The target was a bacterial DUF2283 domain-containing protein.

Target sequence: MRLHVAQEADALYLRLDDSKIVESEEVSPGIVLDFNADNQVVGVEFLHLSRRTPSVETEKLVFETVPSVAAR

Starting binder sequence: SKERYRKYARKVLKIHEKAEKAGTFKKNAAKQIKKYLLEIINDPDISLEAILYAYTRILDLLEGYDGELVEEMKKIVKKAIKELEEALQ

The predicted pose of the binder on its target:
């Protein structure tokens, strides 16, 4: 999984896996979904981040996980 | 300069129009490729970094397709990306 922060493009792009994109659709203003051949979402693009209210700060990125409880 | 990369994008757009007429792409993918190309061509304030990002997105979309026109587009897009990466180092 790879997150691209393209500050100069005012965009974030999250790529979930390396499968090829065969379809791409802007599902709402500034949100693009990329789909593989199995119709699974493999990428999400957020555009016009500075135009949001509140605007998105991309210079700081906090990664948080919720601990999992291993099944026995 | 930026005009070099706009010239590449105009060349790709002409091929893309031929590929669209030939039914090469799914409708929404074709629309999205065109959108990125037009941002490179028409935004007077676009930075080299934003041009590079747009080309990487175009390449990602092209990689899901095959054919002579698609390979021609990929060749130009890859050349633009390589030159932009070198220019931005």
């Amino acid at each position: 999984m790879r997150l691209h922060v393209a500050q100069e493009a005012d965009a974030l792009y999250l790529r979930l896996d390396d499968s090829k994109i065969v379809e791409s659709e802007e599902v709402s203003p500034g949100i693009v979904l990329d789909f593989n051949a199995d119709n699974q979402v493999v990428g999400v693009e957020f555009l016009h981040l500075s135009r949001r209210t509140p605007s998105v700060e991309t210079e700081k990125l906090v990664f948080e996980t919720v601990p999992s409880v291993a099944a026995r | 300069s930026k005009e070099r990369y706009r010239k590449y994008a105009r060349k790709v757009l002409k091929i893309h129009e031929k590929a669209e007429k030939a039914g090469t792409f799914k409708k929404n993918a074709a629309k999205q490729i065109k959108k990125y190309l037009l941002e490179i061509i028409n935004d007077p304030d676009i930075s080299l970094e934003a041009i590079l990002y747009a080309y990487t997105r175009i390449l990602d979309l092209l990689e899901g397709y095959d054919g002579e026109l698609v390979e021609e587009m990929k060749k130009i897009v890859k050349k633009a990306i390589k030159e932009l990466e070198e220019a931005l180092q």

All structures and outcomes described here were predicted by a model, and none was measured in an experiment.

## Mutant 1

With E49L and Y53F, the binder scored far below the starting design. Binder Y53, in helix 3, had rested against target A6, A9 and A11 and hydrogen-bonded to target E45, while binder E49 lay near the like-charged target E8. The mutant could not be placed reliably on the target. Phenylalanine lacks the hydroxyl needed for that hydrogen bond, a plausible cost, although its effect was not separated from that of E49L.

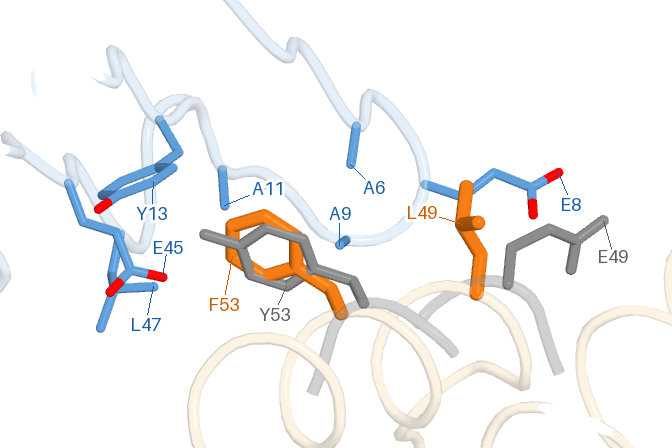
Binder mutations Y53F and E49L near target A6, E8, A9, A11 and E45, with old side chains in gray, new ones in orange and target residues in blue. The close-ups each come from a single predicted structure, whose polar contacts are dashed; the description keeps to bonds found in a majority of the models.

## Mutant 2

The combination of A29K, R57Q and Y65Q was predicted to be severely damaging. In the template, still the starting design, binder R57 in helix 3 formed salt bridges with target D34 and E45 and a hydrogen bond with target Y13. Binder A29 made a backbone hydrogen bond to target E23, and binder Y65, in a loop, bonded to the backbone of target V22. No dependable complex emerged for the mutant, which may have missed the charge at position 57 or the ring at 65.

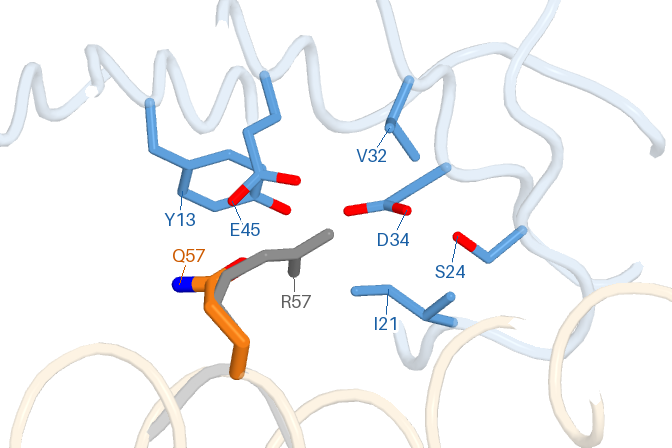
Binder R57Q, laid onto the template's pose, beside target Y13, D34 and E45.

## Mutant 3

K35H together with Y53H was strongly disfavored by the calculation. In helix 2, the salt bridge from binder K35 to target E26 disappeared, as expected for a shorter, mostly uncharged side chain. Binder H53 still hydrogen-bonded to target E45 and touched target A9 and A11, but no longer reached target A6. Binder L61 also lost its contact with target I21. Preserving the hydrogen bond at position 53 was therefore not enough in this mutant.

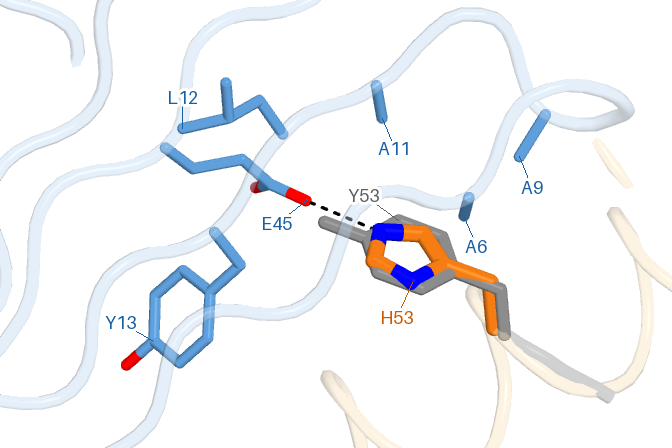
Binder Y53H among target A6, A9, A11 and E45.

## Mutant 4

A binder carrying Y36H, R57F and G64D was much less likely to bind, by the model. Binder Y36 and R57 had both engaged target E45, whereas binder G64 only grazed target K20, I21 and V22. The mutant's position on the target was uncertain. In the template's arrangement, F57 would bring a nonpolar ring up to the acidic target D34 and E45, which may have contributed.

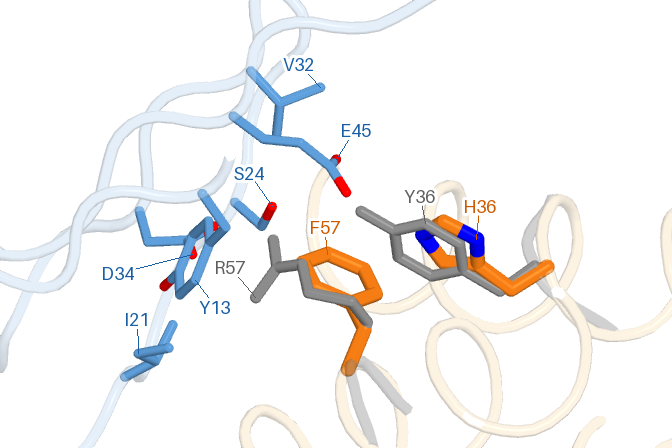
Binder R57F and Y36H, superimposed on the template's pose, with target Y13, V32, D34 and E45.

## Mutant 5

The pair K26R and Y53W was predicted to be beneficial. Binder W53 kept the contacts with target A6, A9 and A11 and extended to target H4, L12 and Y13. It also retained the hydrogen bond to target E45, since tryptophan combines a broad ring with an NH donor. In its loop, binder R26 touched target V22 as well as E23. Elsewhere, binder S47 gained a hydrogen bond to the backbone of target E8, and binder R57 lost its bond to target Y13. The wider packing of W53 seemed the likelier source of the gain, though neither mutation was tested alone. This mutant became the template.

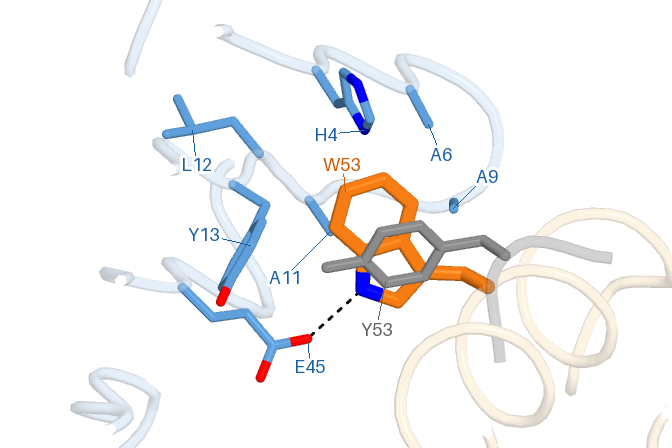
Binder Y53W with target H4, A6, A9, A11, L12, Y13 and E45.

## Mutant 6

Adding R57I and E63D gave a design that scored far below the new template. Binder R57 had lain against target Y13 and paired with target D34 and E45, while binder E63 hardly reached target K20. The model found no convincing placement for the mutant. Given the marginal role of E63, replacing the long, charged arginine with a branched hydrocarbon was the more probable cause.

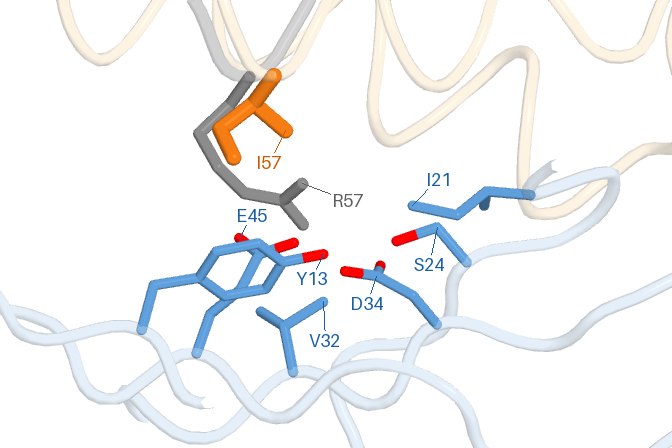
Binder R57I facing target Y13, D34 and E45.

## Mutant 7

S47D and R57G were jointly predicted to be highly deleterious. Glycine removed the side chain that had bridged target D34 and E45, and it also tends to destabilize helices. Aspartate at binder position 47 could not donate a hydrogen bond as the serine hydroxyl can, and would add negative charge near target E8. These explanations remained inferences, because the mutant yielded no trustworthy complex.

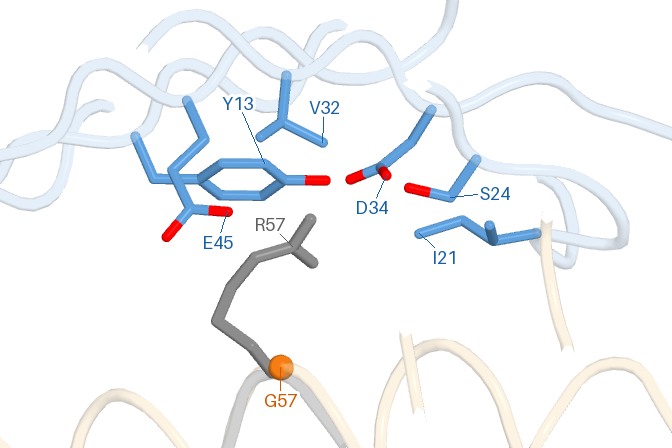
Binder R57G opposite target Y13, D34 and E45.

## Mutant 8

The A50V, Y65D mutant was heavily disfavored. Binder A50 had sat against target A9, and binder Y65 had both covered target V22 and bonded to its backbone. No binding arrangement was predicted with confidence. Aspartate offers neither the reach nor the ring of tyrosine, and valine suits a helix less well than alanine, so either mutation could have mattered.

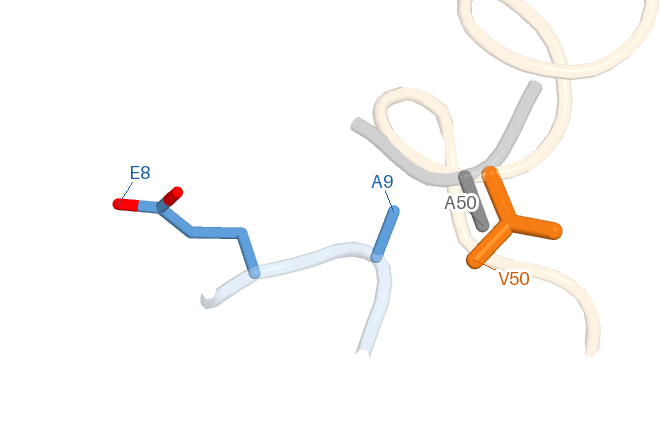
Binder A50V next to target E8 and A9.

## Mutant 9

With E39Y, A50L and Y65H, the binder scored below the template. Binder L50 still met target A9, and binder H65 preserved the packing and backbone hydrogen bond at target V22. Binder position 39 stayed peripheral, brushing target L47 instead of H48. The hydrogen bond from binder S47 to target E8 was lost, but such modest changes did not clearly explain the result.

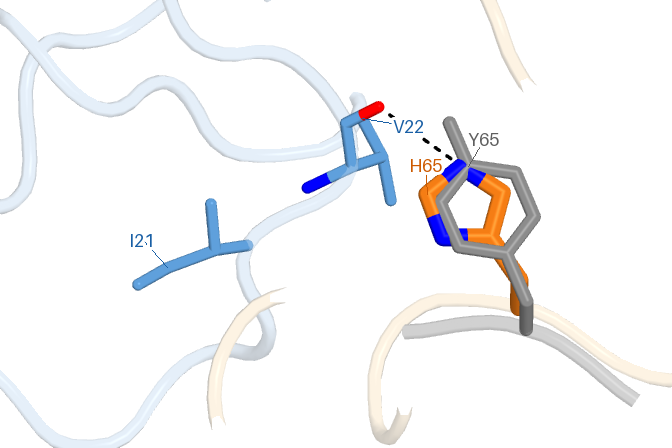
Binder Y65H beside target I21 and V22.

## Mutant 10

Together, Q32S, Y36R and A50S were predicted to be advantageous. Binder R36, in helix 2, formed a salt bridge with target E45 in place of the tyrosine's hydrogen bond. Binder R57 gave up its own bridge to that glutamate and regained its hydrogen bond to target Y13, and binder L61 picked up target V22. Binder S32 largely withdrew from target S24 and V32, binder S50 only skimmed target E8 and A9, and binder S47 lost its bond to target E8. Because both new serines reduced contact, charge pairing by R36 was the most plausible benefit, though it was not isolated. All three mutations were carried forward in the new template.

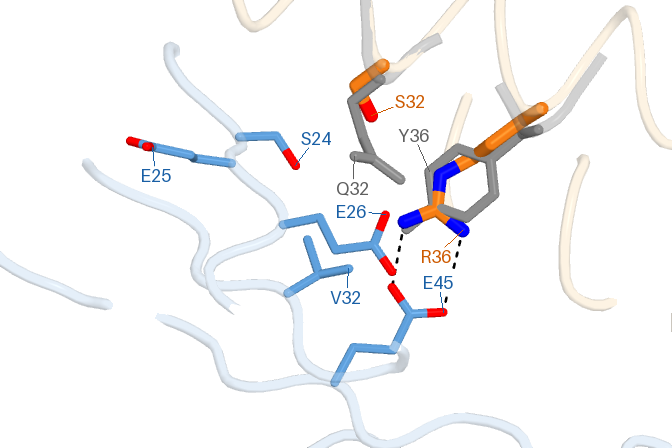
Binder Y36R and Q32S with target S24, V32 and E45.

## Mutant 11

R26L, R57K and Y65K left the design less likely to bind, by the model. Binder K57 remained against target Y13 and E45 but lacked the hydrogen bond to target Y13 and the salt bridge to target D34. Lysine thus kept the charge without reproducing arginine's polar contacts. Binder L26 lost target V22, and binder K65 scarcely reached it. The surroundings also shifted: binder D60 traded its salt bridge with target R15 for contact with target I21, and binder L61 left target I21 and V22. New contacts from binder N28 to target E25 and from binder E63 to target K20 apparently did not compensate.

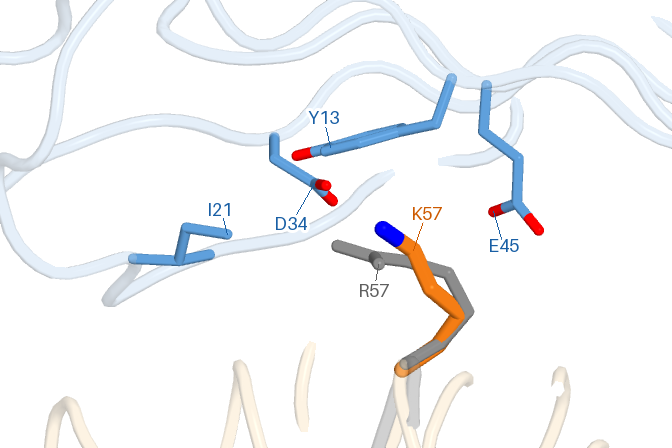
Binder R57K near target Y13, I21, D34 and E45.

## Mutant 12

Introducing N28D and R36E was predicted to be very damaging. Binder N28 had touched target E23, and binder R36 had paired with target E45. Both mutations would set a carboxylate opposite another carboxylate. Repulsion was the natural explanation, but the mutant could not be positioned well enough to confirm it.

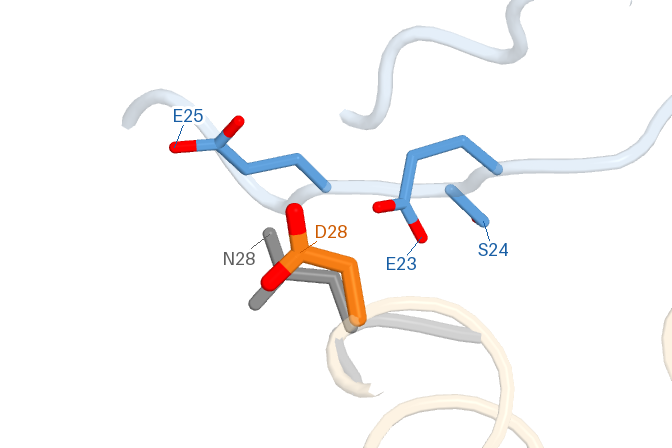
Binder N28D, overlaid on the template's pose, with target E23, S24 and E25.

## Mutant 13

The R57Q, L61K mutant scored far below the template. Binder Q57 retained only its packing against target E45, losing target Y13 and D34. Binder K61 took over the salt bridge to target D34 but abandoned the leucine's contacts with target I21, V22 and S24. Binder W53 also lost target H4 and L12. Binder N28 gained a backbone hydrogen bond to target E23, and binder D60 met target I21. The new interactions appeared to be a poor exchange for the packing lost along helix 3.

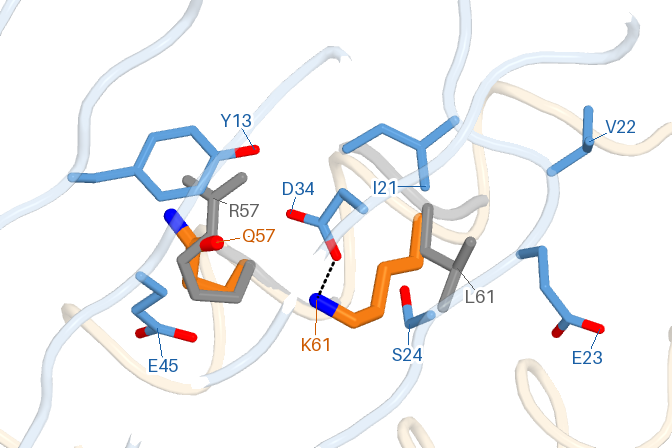
Binder R57Q and L61K with target Y13, I21, V22, S24, D34 and E45.

## Mutant 14

N28D combined with K35E was disfavored by the calculation. Binder D28 still touched target E23, but now placed negative charge close to both target E23 and E25. Reversing the charge at binder position 35 removed the salt bridge to target E26 and left no stable contact. Both changes probably conflicted with this acidic target strand.

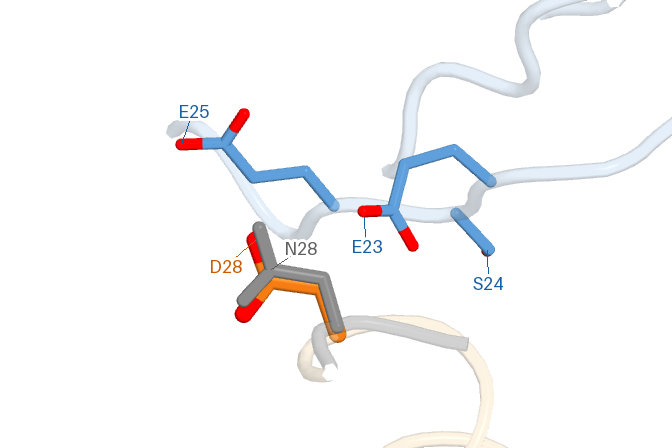
Binder N28D alongside target E23, S24 and E25.

## Mutant 15

For R36S with E49F, the prediction was strongly deleterious. Binder S36 no longer engaged target E45. Binder R57 resumed its salt bridge to that residue and lost its hydrogen bond to target Y13, while binder L61 lost target V22. Binder F49 lay against target E8 and A9 without the former like-charge pairing. The loss of R36 may have outweighed that relief, although a large hydrophobic residue at position 49 could itself have been unfavorable, as it could in mutant 1.

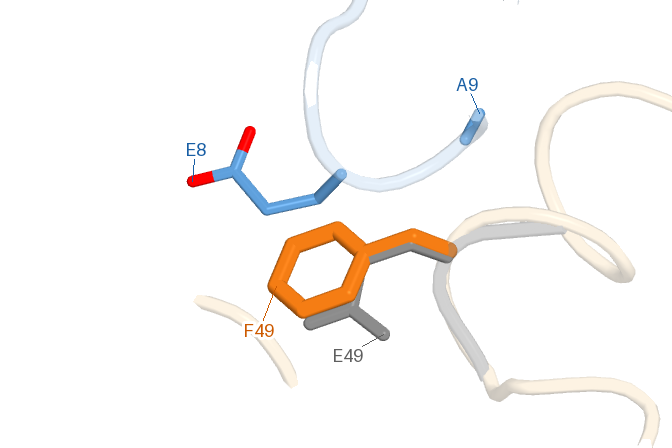
Binder E49F against target E8 and A9.

## Mutant 16

R57Y and L61F made binding much less likely, by the model. In the template, binder R57 and L61, a helical turn apart, together covered target Y13, I21, V22, S24, D34 and E45. The mutant had no reliable bound structure. The aromatic rings removed a positive charge and may also have been too rigid or bulky for this surface.

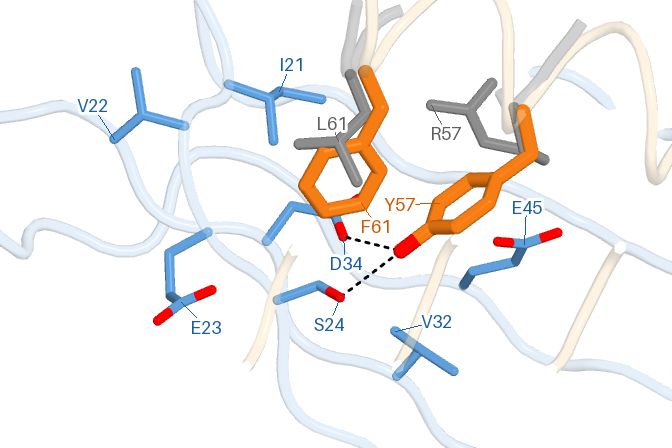
Binder R57Y and L61F near target I21, V22, S24, D34 and E45.

## Mutant 17

R26K and S32Q, both reversions to starting residues, were predicted to be about neutral, and the template was retained. Binder K26 kept target E23 but lost target V22, binder Q32 again rested on target S24, and binder N28 reached target E25. The hydrogen bond from binder R57 to target Y13 and the salt bridge from binder D60 to target R15 disappeared without evident net cost. Unless the reversions offset each other, the result suggested that K26R and Q32S had contributed little to the earlier gains.

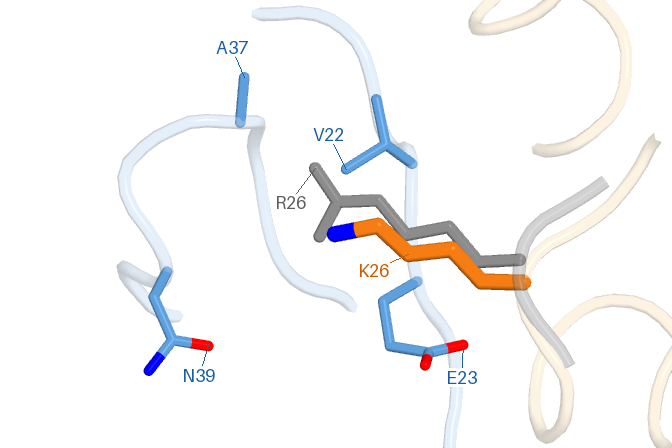
Binder R26K beside target V22 and E23.

## Mutant 18

The N28S, E49D mutant scored above the template and replaced it. Whereas binder N28 had merely touched target E23, S28 hydrogen-bonded to that residue and to the backbone of target S24, and contacted target E25. Binder R26 gained a salt bridge with target E23, while binder A29 lost its backbone hydrogen bond there. Binder D49 added contact with target A9 but remained near the like-charged target E8. A close fit of the small serine against the target strand was a reasonable explanation, though E49D may have shared in the gain.

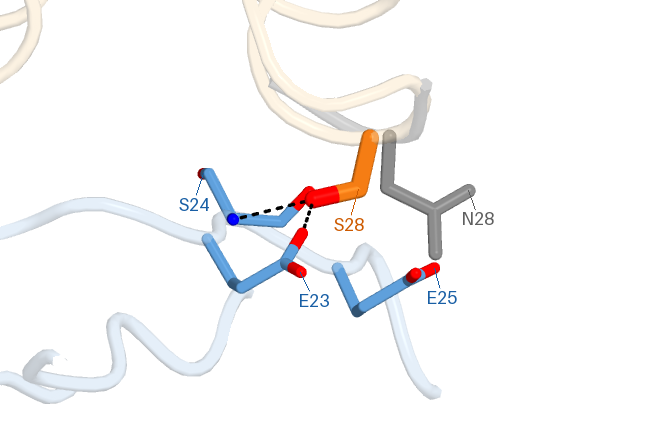
Binder N28S with target E23, S24 and E25.

## Final design and target preferences

The best design was mutant 18, which scored far above the starting binder and had a confidently predicted interface. It carried K26R, N28S, Q32S, Y36R, E49D, A50S and Y53W.

Final binder sequence: SKERYRKYARKVLKIHEKAEKAGTFRKSAAKSIKKRLLEIINDPDISLDSILWAYTRILDLLEGYDGELVEEMKKIVKKAIKELEEALQ

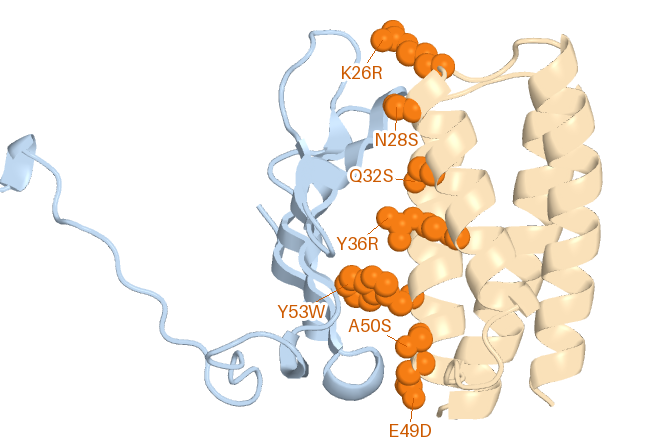
The whole final complex, with the target in pale blue, the binder in pale orange and side chains that differ from the start as orange spheres.

The predictions favored an interface centered on binder helix 3, although mutations were always made in groups and preferences at single positions were inferred. Position 53 was best served by a large aromatic with a hydrogen-bond donor: tryptophan covered target A6, A9, A11, L12 and Y13 and bonded to target E45. Arginine was preferred at 57, as every mutant that replaced it scored lower, even with lysine. Its salt bridges varied between designs and were not seen in the final one, so its fit against target Y13 and E45 may have mattered as much as its charge. Leucine at 61 and tyrosine at 65 suited the nonpolar patch at target I21 and V22.

Around this core, the calculation favored positive or hydrogen-bonding side chains opposite the target's acids. Binder R36 paired with target E45, binder K35 with target E26, and binder S28 with target E23 and the S24 backbone. Binder R26 also paired with target E23, though lysine had seemed acceptable there. Negative charge had a partner at binder D60, opposite target R15, and was tolerated at position 49. The predictions argued against acidic residues at binder positions 28, 35 and 36, smaller rings at 53, replacement of R57, charged residues at 61 or 65 and, less certainly, bulky hydrophobic residues at 49.